The target is an XRE family transcriptional regulator from Burkholderiaceae.

Target sequence: MFRFEYGTTNVYALLGFEDAEEIPLKAEIVKDMTACMRAAGISLSEAAAMLGTLQSDLALVLCGKFQDIGADELRGWLARLTSRSW

Starting minibinder: SKAKKELKKLIEKVFKEYEEVGLEEAKEEALKGVDKYSDEVLEEMVKVFETGPLAEIFNLMMIALGISIPEEVIRKIAEKEGEKFFKNQ

A model of the two together, with the target as the first chain:
């Protein structure tokens, strides 16, 4: 396996964030959660109920305030939302 | 600088979509926050604004540009994103 990464600095690393690589991953998961909710017609209140979380906490995460939630938990949320989109 | 001007344009574009939600203070904070960074950092921020999902853009504005959004406005943003798709399709 080879690597050909030149200039692999991301802005979060330039700014000195320890979780620099996690931020884009979390953002992508949140994007997918939003897309799932839109496609399935799931409201913010319905999604919060499905996830067993406060509506306010979910809204914060969906708007990009996801520093305090781990990527594994976000993946779990996405999985629960997508299992209902049958 | 060129990067500074470009980033400020992108910030204006993001907040224009949310005019009715009441984010004028957050927009002004973001525009001020741009002034403290070098062109190198600003060029990288431009890439996030151009290619990143909305949640990443807001995350970056909160952690780097110092914006603060009241909880009730955050809820309106989240609901607006859902309504936008249901109204049209």
């Amino acid at each position: 396996m080879f690597r050909f990464e030149y200039g692999t600095t991301n802005v979060y690393a330039l700014l000195g964030f320890e979780d620099a690589e996690e931020i884009p991953l979390k953002a992508e998961i949140v994007k997918d959660m939003t897309a799932c909710m839109r496609a399935a017609g799931i409201s913010l209140s319905e999604a919060a109920a499905m996830l067993g979380t406060l509506q306010s906490d979910l809204a914060l995460v969906l708007c990009g305030k996801f520093q305090d939630i781990g990527a594994d938990e976000l993946r779990g949320w996405l999985a629960r939302l997508t299992s209902r989109s049958w | 600088s060129k990067a500074k001007k470009e980033l400020k344009k992108l910030i204006e574009k993001v907040f224009k979509e949310y005019e009715e939600v009441g984010l004028e203070e957050a927009k002004e904070e973001a525009l001020k926050g741009v002034d403290k960074y070098s062109d190198e950092v600003l060029e990288e921020m431009v890439k996030v604004f151009e290619t990143g999902p909305l949640a990443e853009i807001f995350n970056l504005m909160m952690i780097a540009l110092g914006i603060s959004i009241p909880e009730e406005v955050i809820r309106k943003i989240a609901e607006k994103e859902g309504e936008k798709f249901f109204k049209n399709q």

Every structure and binding outcome here is a computer prediction, not a measurement.

## Trial 1: F86L

We begin in the binder's fifth helix, where Phe86 grazes the target's Arg38. With F86L, the modelled interaction is essentially unchanged, so the starting design remains the incumbent. Leucine finds no steady partner, and there is probably little contact to lose.

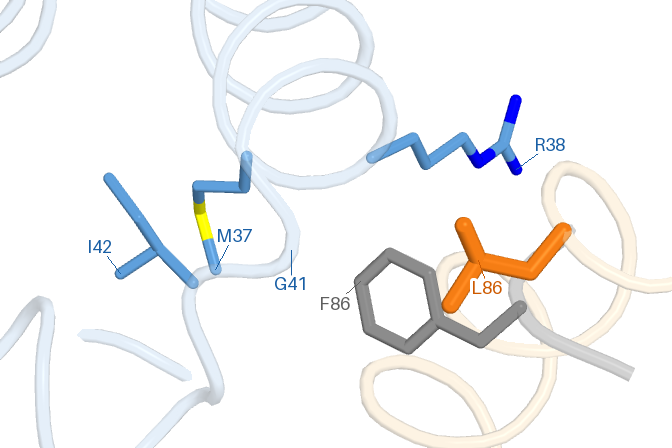
F86L, old side chain gray and new orange, with target Met37, Arg38, Gly41 and Ile42 in blue. Throughout, dashed lines are the polar contacts of just the one model drawn; some don't hold up in repeat predictions, and the text doesn't count them.

## Trial 2: P53I

P53I replaces a loop proline resting against the target's Ala27 and Lys31. This variant is predicted to bind more weakly. Isoleucine keeps only Lys31, and binder Asn59 loses its hydrogen bond to target Gln67. Perhaps a bulky, branched side chain fits this loop poorly.

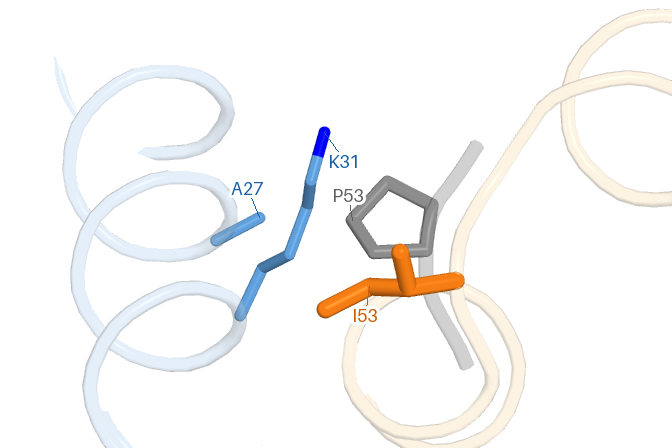
P53I beside target Ala27 and Lys31.

## Trial 3: E44D and L60K

Now take a pair. E44D shortens a helix 3 glutamate touching target Val11 and Leu14, while L60K replaces a helix 4 leucine lying against target Tyr12.

The modelled interaction gets much weaker. Asp44 retains only Val11, Lys60 meets target Phe17 instead, and the binder shifts. Putting charge into a hydrophobic contact is plausibly costly, but we cannot separate the mutations.

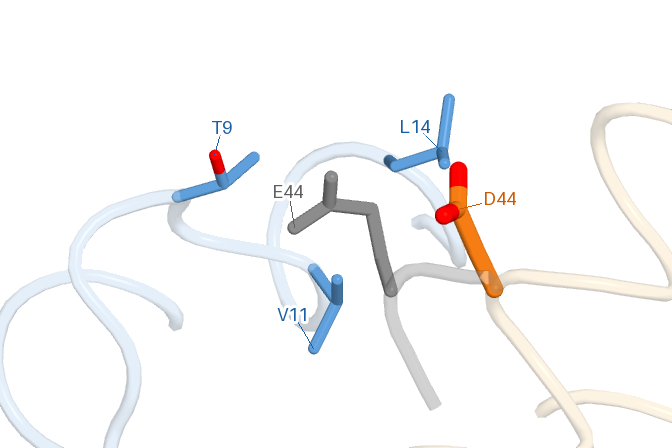
E44D with target Thr9, Val11 and Leu14.

## Trial 4: E79Q

In helix 5, Glu79 leans on the target's Leu44, and E79Q removes its charge. The mutation is predicted to be tolerated, without benefit. Glutamine leaves Leu44 and merely brushes target Gln55, suggesting that neither the charge nor the old contact matters much here.

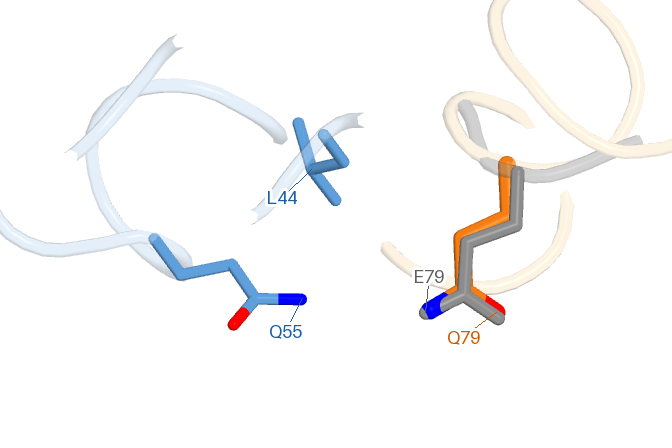
E79Q near target Leu44 and Gln55.

## Trial 5: F86Y

F86Y adds a hydroxyl to the ring that grazes target Arg38. Predicted binding stays about level. Tyrosine does settle against the arginine, so notice that a fuller contact need not improve a design.

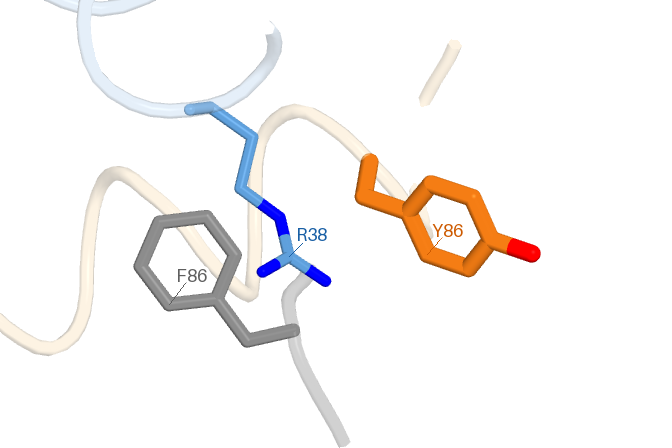
F86Y by target Arg38, with the old binder overlaid on the new pose.

## Trial 6: F85M

Next door, Phe85 lies against target Arg38, and F85M exchanges its ring for a flexible chain. The change is computed to be neutral. Methionine keeps the contact, which apparently needs no aromatic ring.

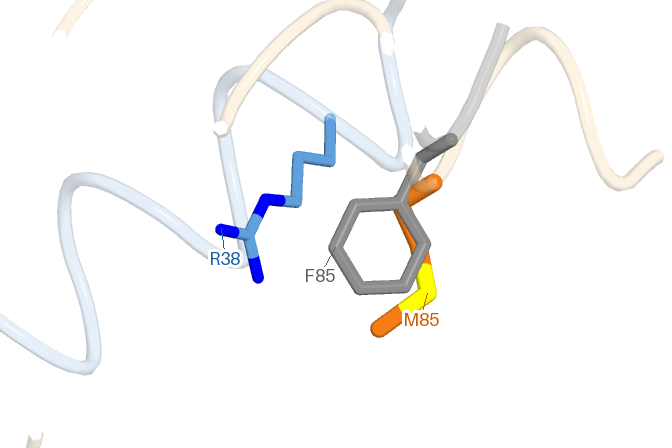
F85M alongside target Arg38.

## Trial 7: I63W

In helix 4, Ile63 nestles against the target's Tyr12 and Phe17. What happens if I63W enlarges it? The modelled interaction gets weaker.

Tryptophan keeps Phe17, reaches target Lys65 and hydrogen bonds to target Gln67, while binder Phe86 picks up target Ile42 and Ser43. But position 63 loses Tyr12, and a compact fit against that ring may outweigh these additions.

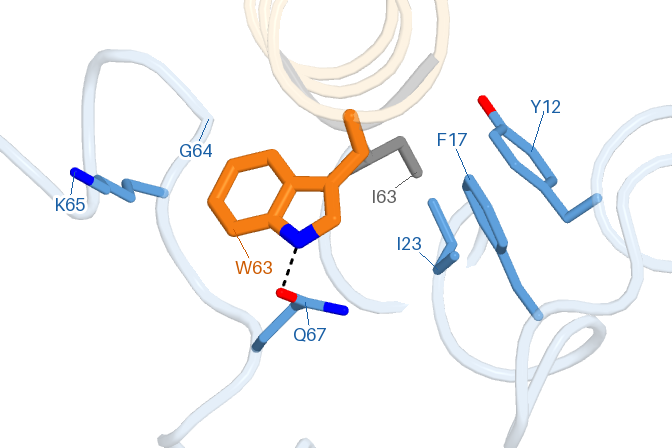
I63W among target Tyr12, Phe17, Lys65 and Gln67.

## Trial 8: R75K and F86Y

R75K changes a helix 5 arginine that skims target Leu44, Gln55 and Ala59, and F86Y again alters the ring near target Arg38. Together they leave predicted binding much as it was. Neither new residue holds a steady contact, consistent with both being peripheral in this design.

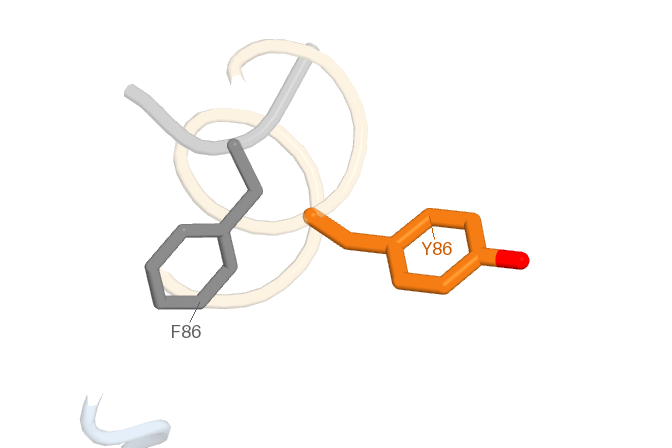
F86Y, with the old binder overlaid on the new pose and no target residue close enough to draw.

## Trial 9: N59E

Asn59, in helix 4, touches target Gly64 and Phe66, and hydrogen bonds to the Gly64 backbone and to Gln67. N59E makes it longer and acidic, and is computed to be unfavorable. The packing survives, but the hydrogen bonds disappear. A likely reason is that asparagine's amide can both donate and accept, whereas a carboxylate only accepts.

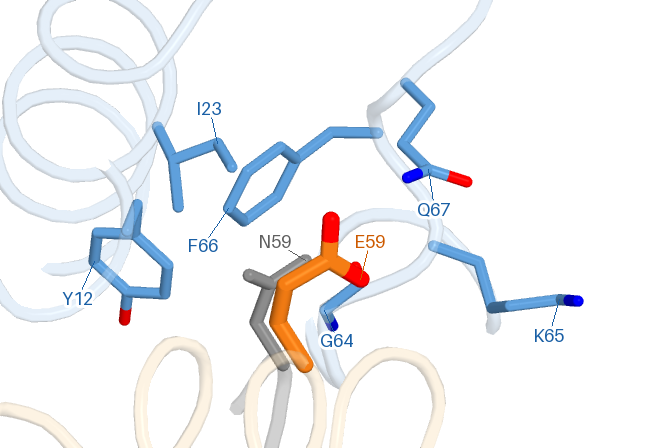
N59E with target Gly64, Phe66 and Gln67.

## Trial 10: F86N

F86N puts a small polar residue in place of the ring skirting target Arg38. The modelled interaction holds roughly steady. Asparagine touches target Gly41 instead, seemingly trading one marginal contact for another.

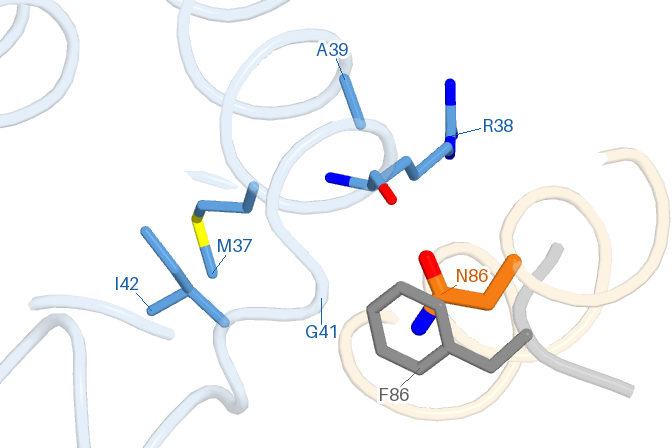
F86N near target Arg38 and Gly41.

## Trial 11: I74P

Ile74, in helix 5, sits against target Ala59, Leu60 and Cys63. I74P is predicted to be tolerated, with no gain, so the starting design is still the incumbent. Proline preserves those contacts, although binder Ile77 loses Cys63. Proline often disrupts helices, but may be accommodated this near the start of one.

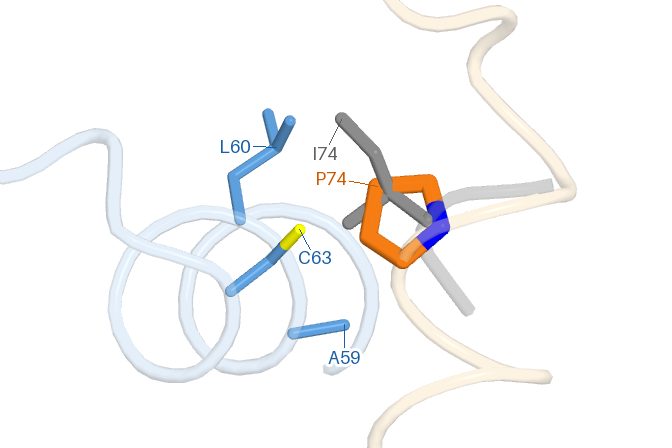
I74P against target Ala59, Leu60 and Cys63.

## Trial 12: G82I

Further along helix 5, Gly82 hardly reaches target Arg38, and G82I gives it a hydrophobic side chain. The variant is predicted to bind more tightly and becomes the incumbent.

Isoleucine meets target Met37 and Leu44, probably covering nonpolar surface that glycine leaves open. The gain comes even though binder Asn59 loses its hydrogen bond to target Gln67.

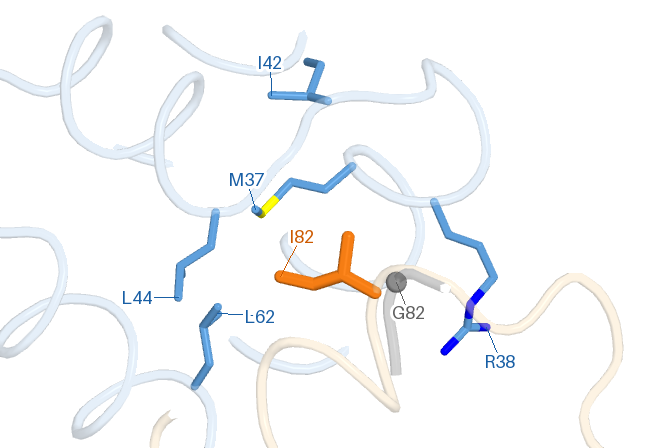
G82I among target Met37, Arg38 and Leu44.

## Trial 13: A55L and F85Y

With Ile82 in place, A55L enlarges a helix 4 alanine touching target Val30, and F85Y modifies a ring now only brushing target Arg38. The pair is predicted to be severely damaging and is dropped.

The binder shifts: Leu55 contacts target Cys63 and Gly64, with a backbone hydrogen bond to Cys63, and Tyr85 meets target Thr34 and Arg38. Elsewhere, contacts with target Leu15, Ala27 and Lys31 are lost. Crowding by leucine could explain this, though neither mutation is tested alone.

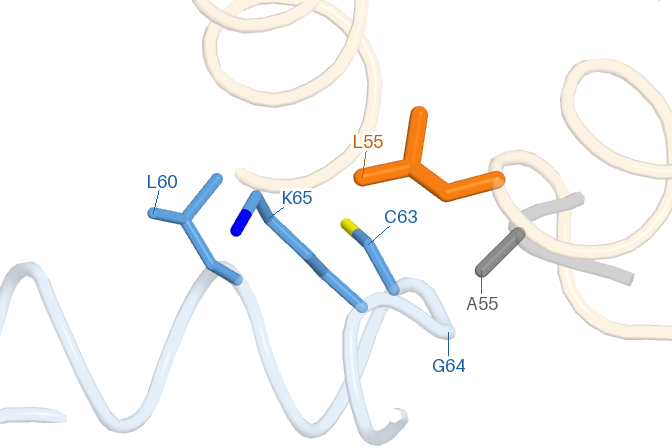
A55L near target Cys63 and Gly64, with the old binder overlaid on the new pose.

## Trial 14: F58R and F86L

F58R replaces a helix 4 ring in glancing contact with target Cys63, and F86L replaces one that currently has no steady partner. The modelled interaction gets stronger, and both mutations join G82I in the incumbent.

Arg58 lies against Cys63 and hydrogen bonds to its backbone, while Leu86 tucks against target Met37, Arg38, Ser43 and Leu44. Binder Asn59 regains target Gln67, and binder Arg75 hydrogen bonds to target Ser56, although some packing elsewhere is lost.

Remember that F86L alone is neutral in the starting design. The gain may therefore come from Arg58, from leucine in its new surroundings, or from both.

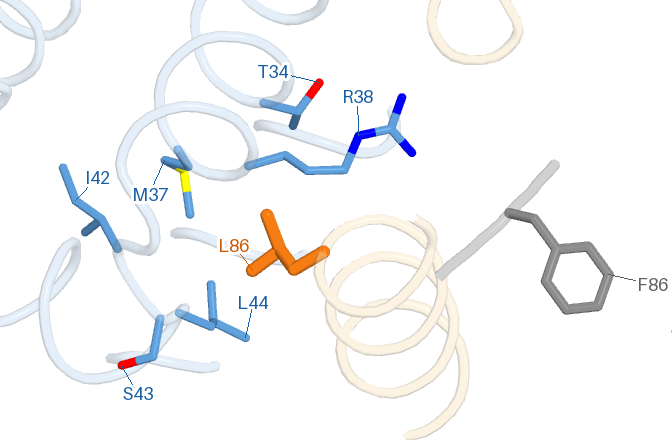
F86L with target Met37, Arg38, Ser43 and Leu44, the old binder overlaid on the new pose.

## Trial 15: R58W

R58W substitutes tryptophan for the arginine bonded to the backbone of target Cys63. The variant is predicted to bind far more weakly, so arginine stays. Tryptophan scarcely reaches Cys63 and makes no hydrogen bond there, and binder Asn59 loses its bond to target Gln67. This spot seems to suit a long, flexible donor better than a rigid ring.

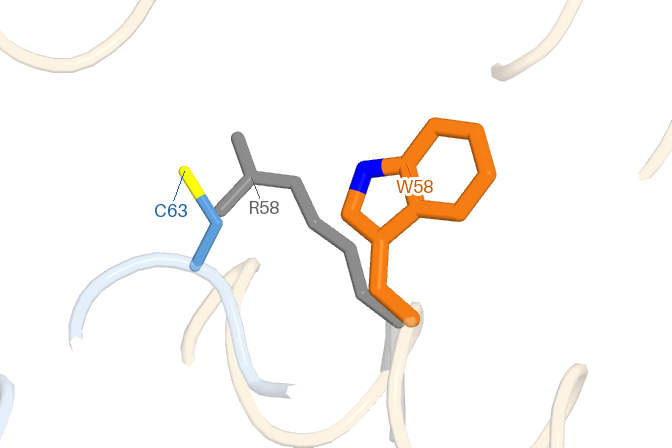
R58W beside target Cys63.

## Trial 16: P53S

P53S revisits the loop proline against target Ala27 and Lys31. It is computed to make little difference, and the incumbent stands. Serine only skims those residues, binder Met62 regains target Gly64, and binder Asn59 loses its bond to target Gln67. Since P53I suffers similar losses, its penalty may reflect shape, though the backgrounds differ.

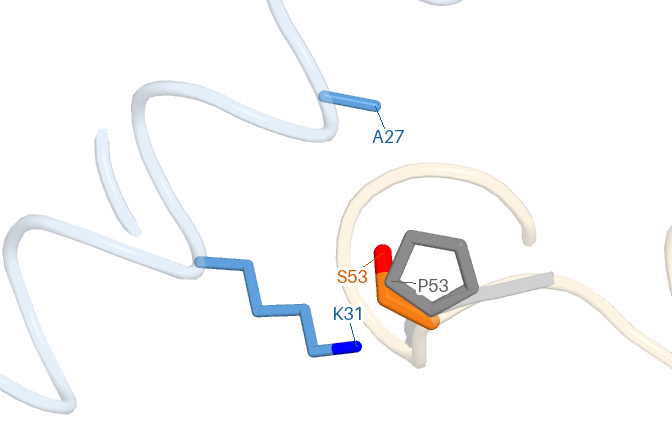
P53S beside target Ala27 and Lys31.

## What this target wants

The best design carries G82I, F58R and F86L, and is predicted to bind far more tightly than the start, with a confidently modelled interface.

Final sequence: SKAKKELKKLIEKVFKEYEEVGLEEAKEEALKGVDKYSDEVLEEMVKVFETGPLAEIRNLMMIALGISIPEEVIRKIAEKEIEKFLKNQ

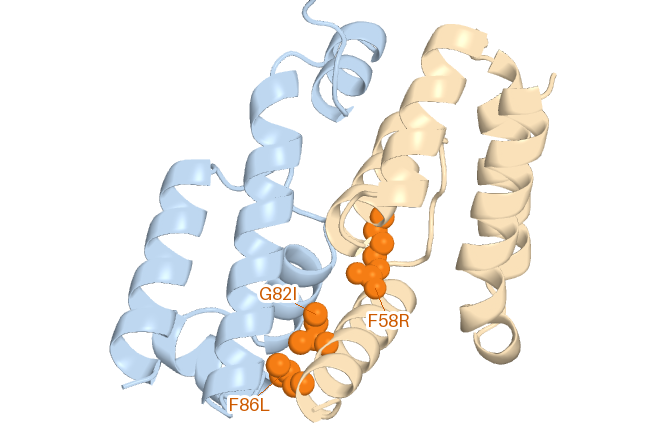
The final complex, target pale blue and binder pale orange, with mutated side chains as orange spheres.

So what do the predictions favor? In binder helix 5, they favor a hydrophobic side chain at 82, the only gain traced to a single mutation. Ile82 ends up against target Ala59, Leu62 and Cys63, while binder Leu86 covers target Met37 and Leu44. Binder positions 74, 75, 79, 85 and 86 tolerate the substitutions tried in the starting design.

In helix 4, they favor hydrogen bond donors facing the target's backbone: arginine at 58 for Cys63, and asparagine at 59 for Gly64. Beside these, aliphatic side chains at binder positions 60 and 63 appear to suit target Tyr12.

They disfavor tryptophan at binder position 58 or 63, glutamate at 59 and isoleucine at 53. Lysine at 60 and leucine at 55 are also suspect, although each appears only alongside another mutation.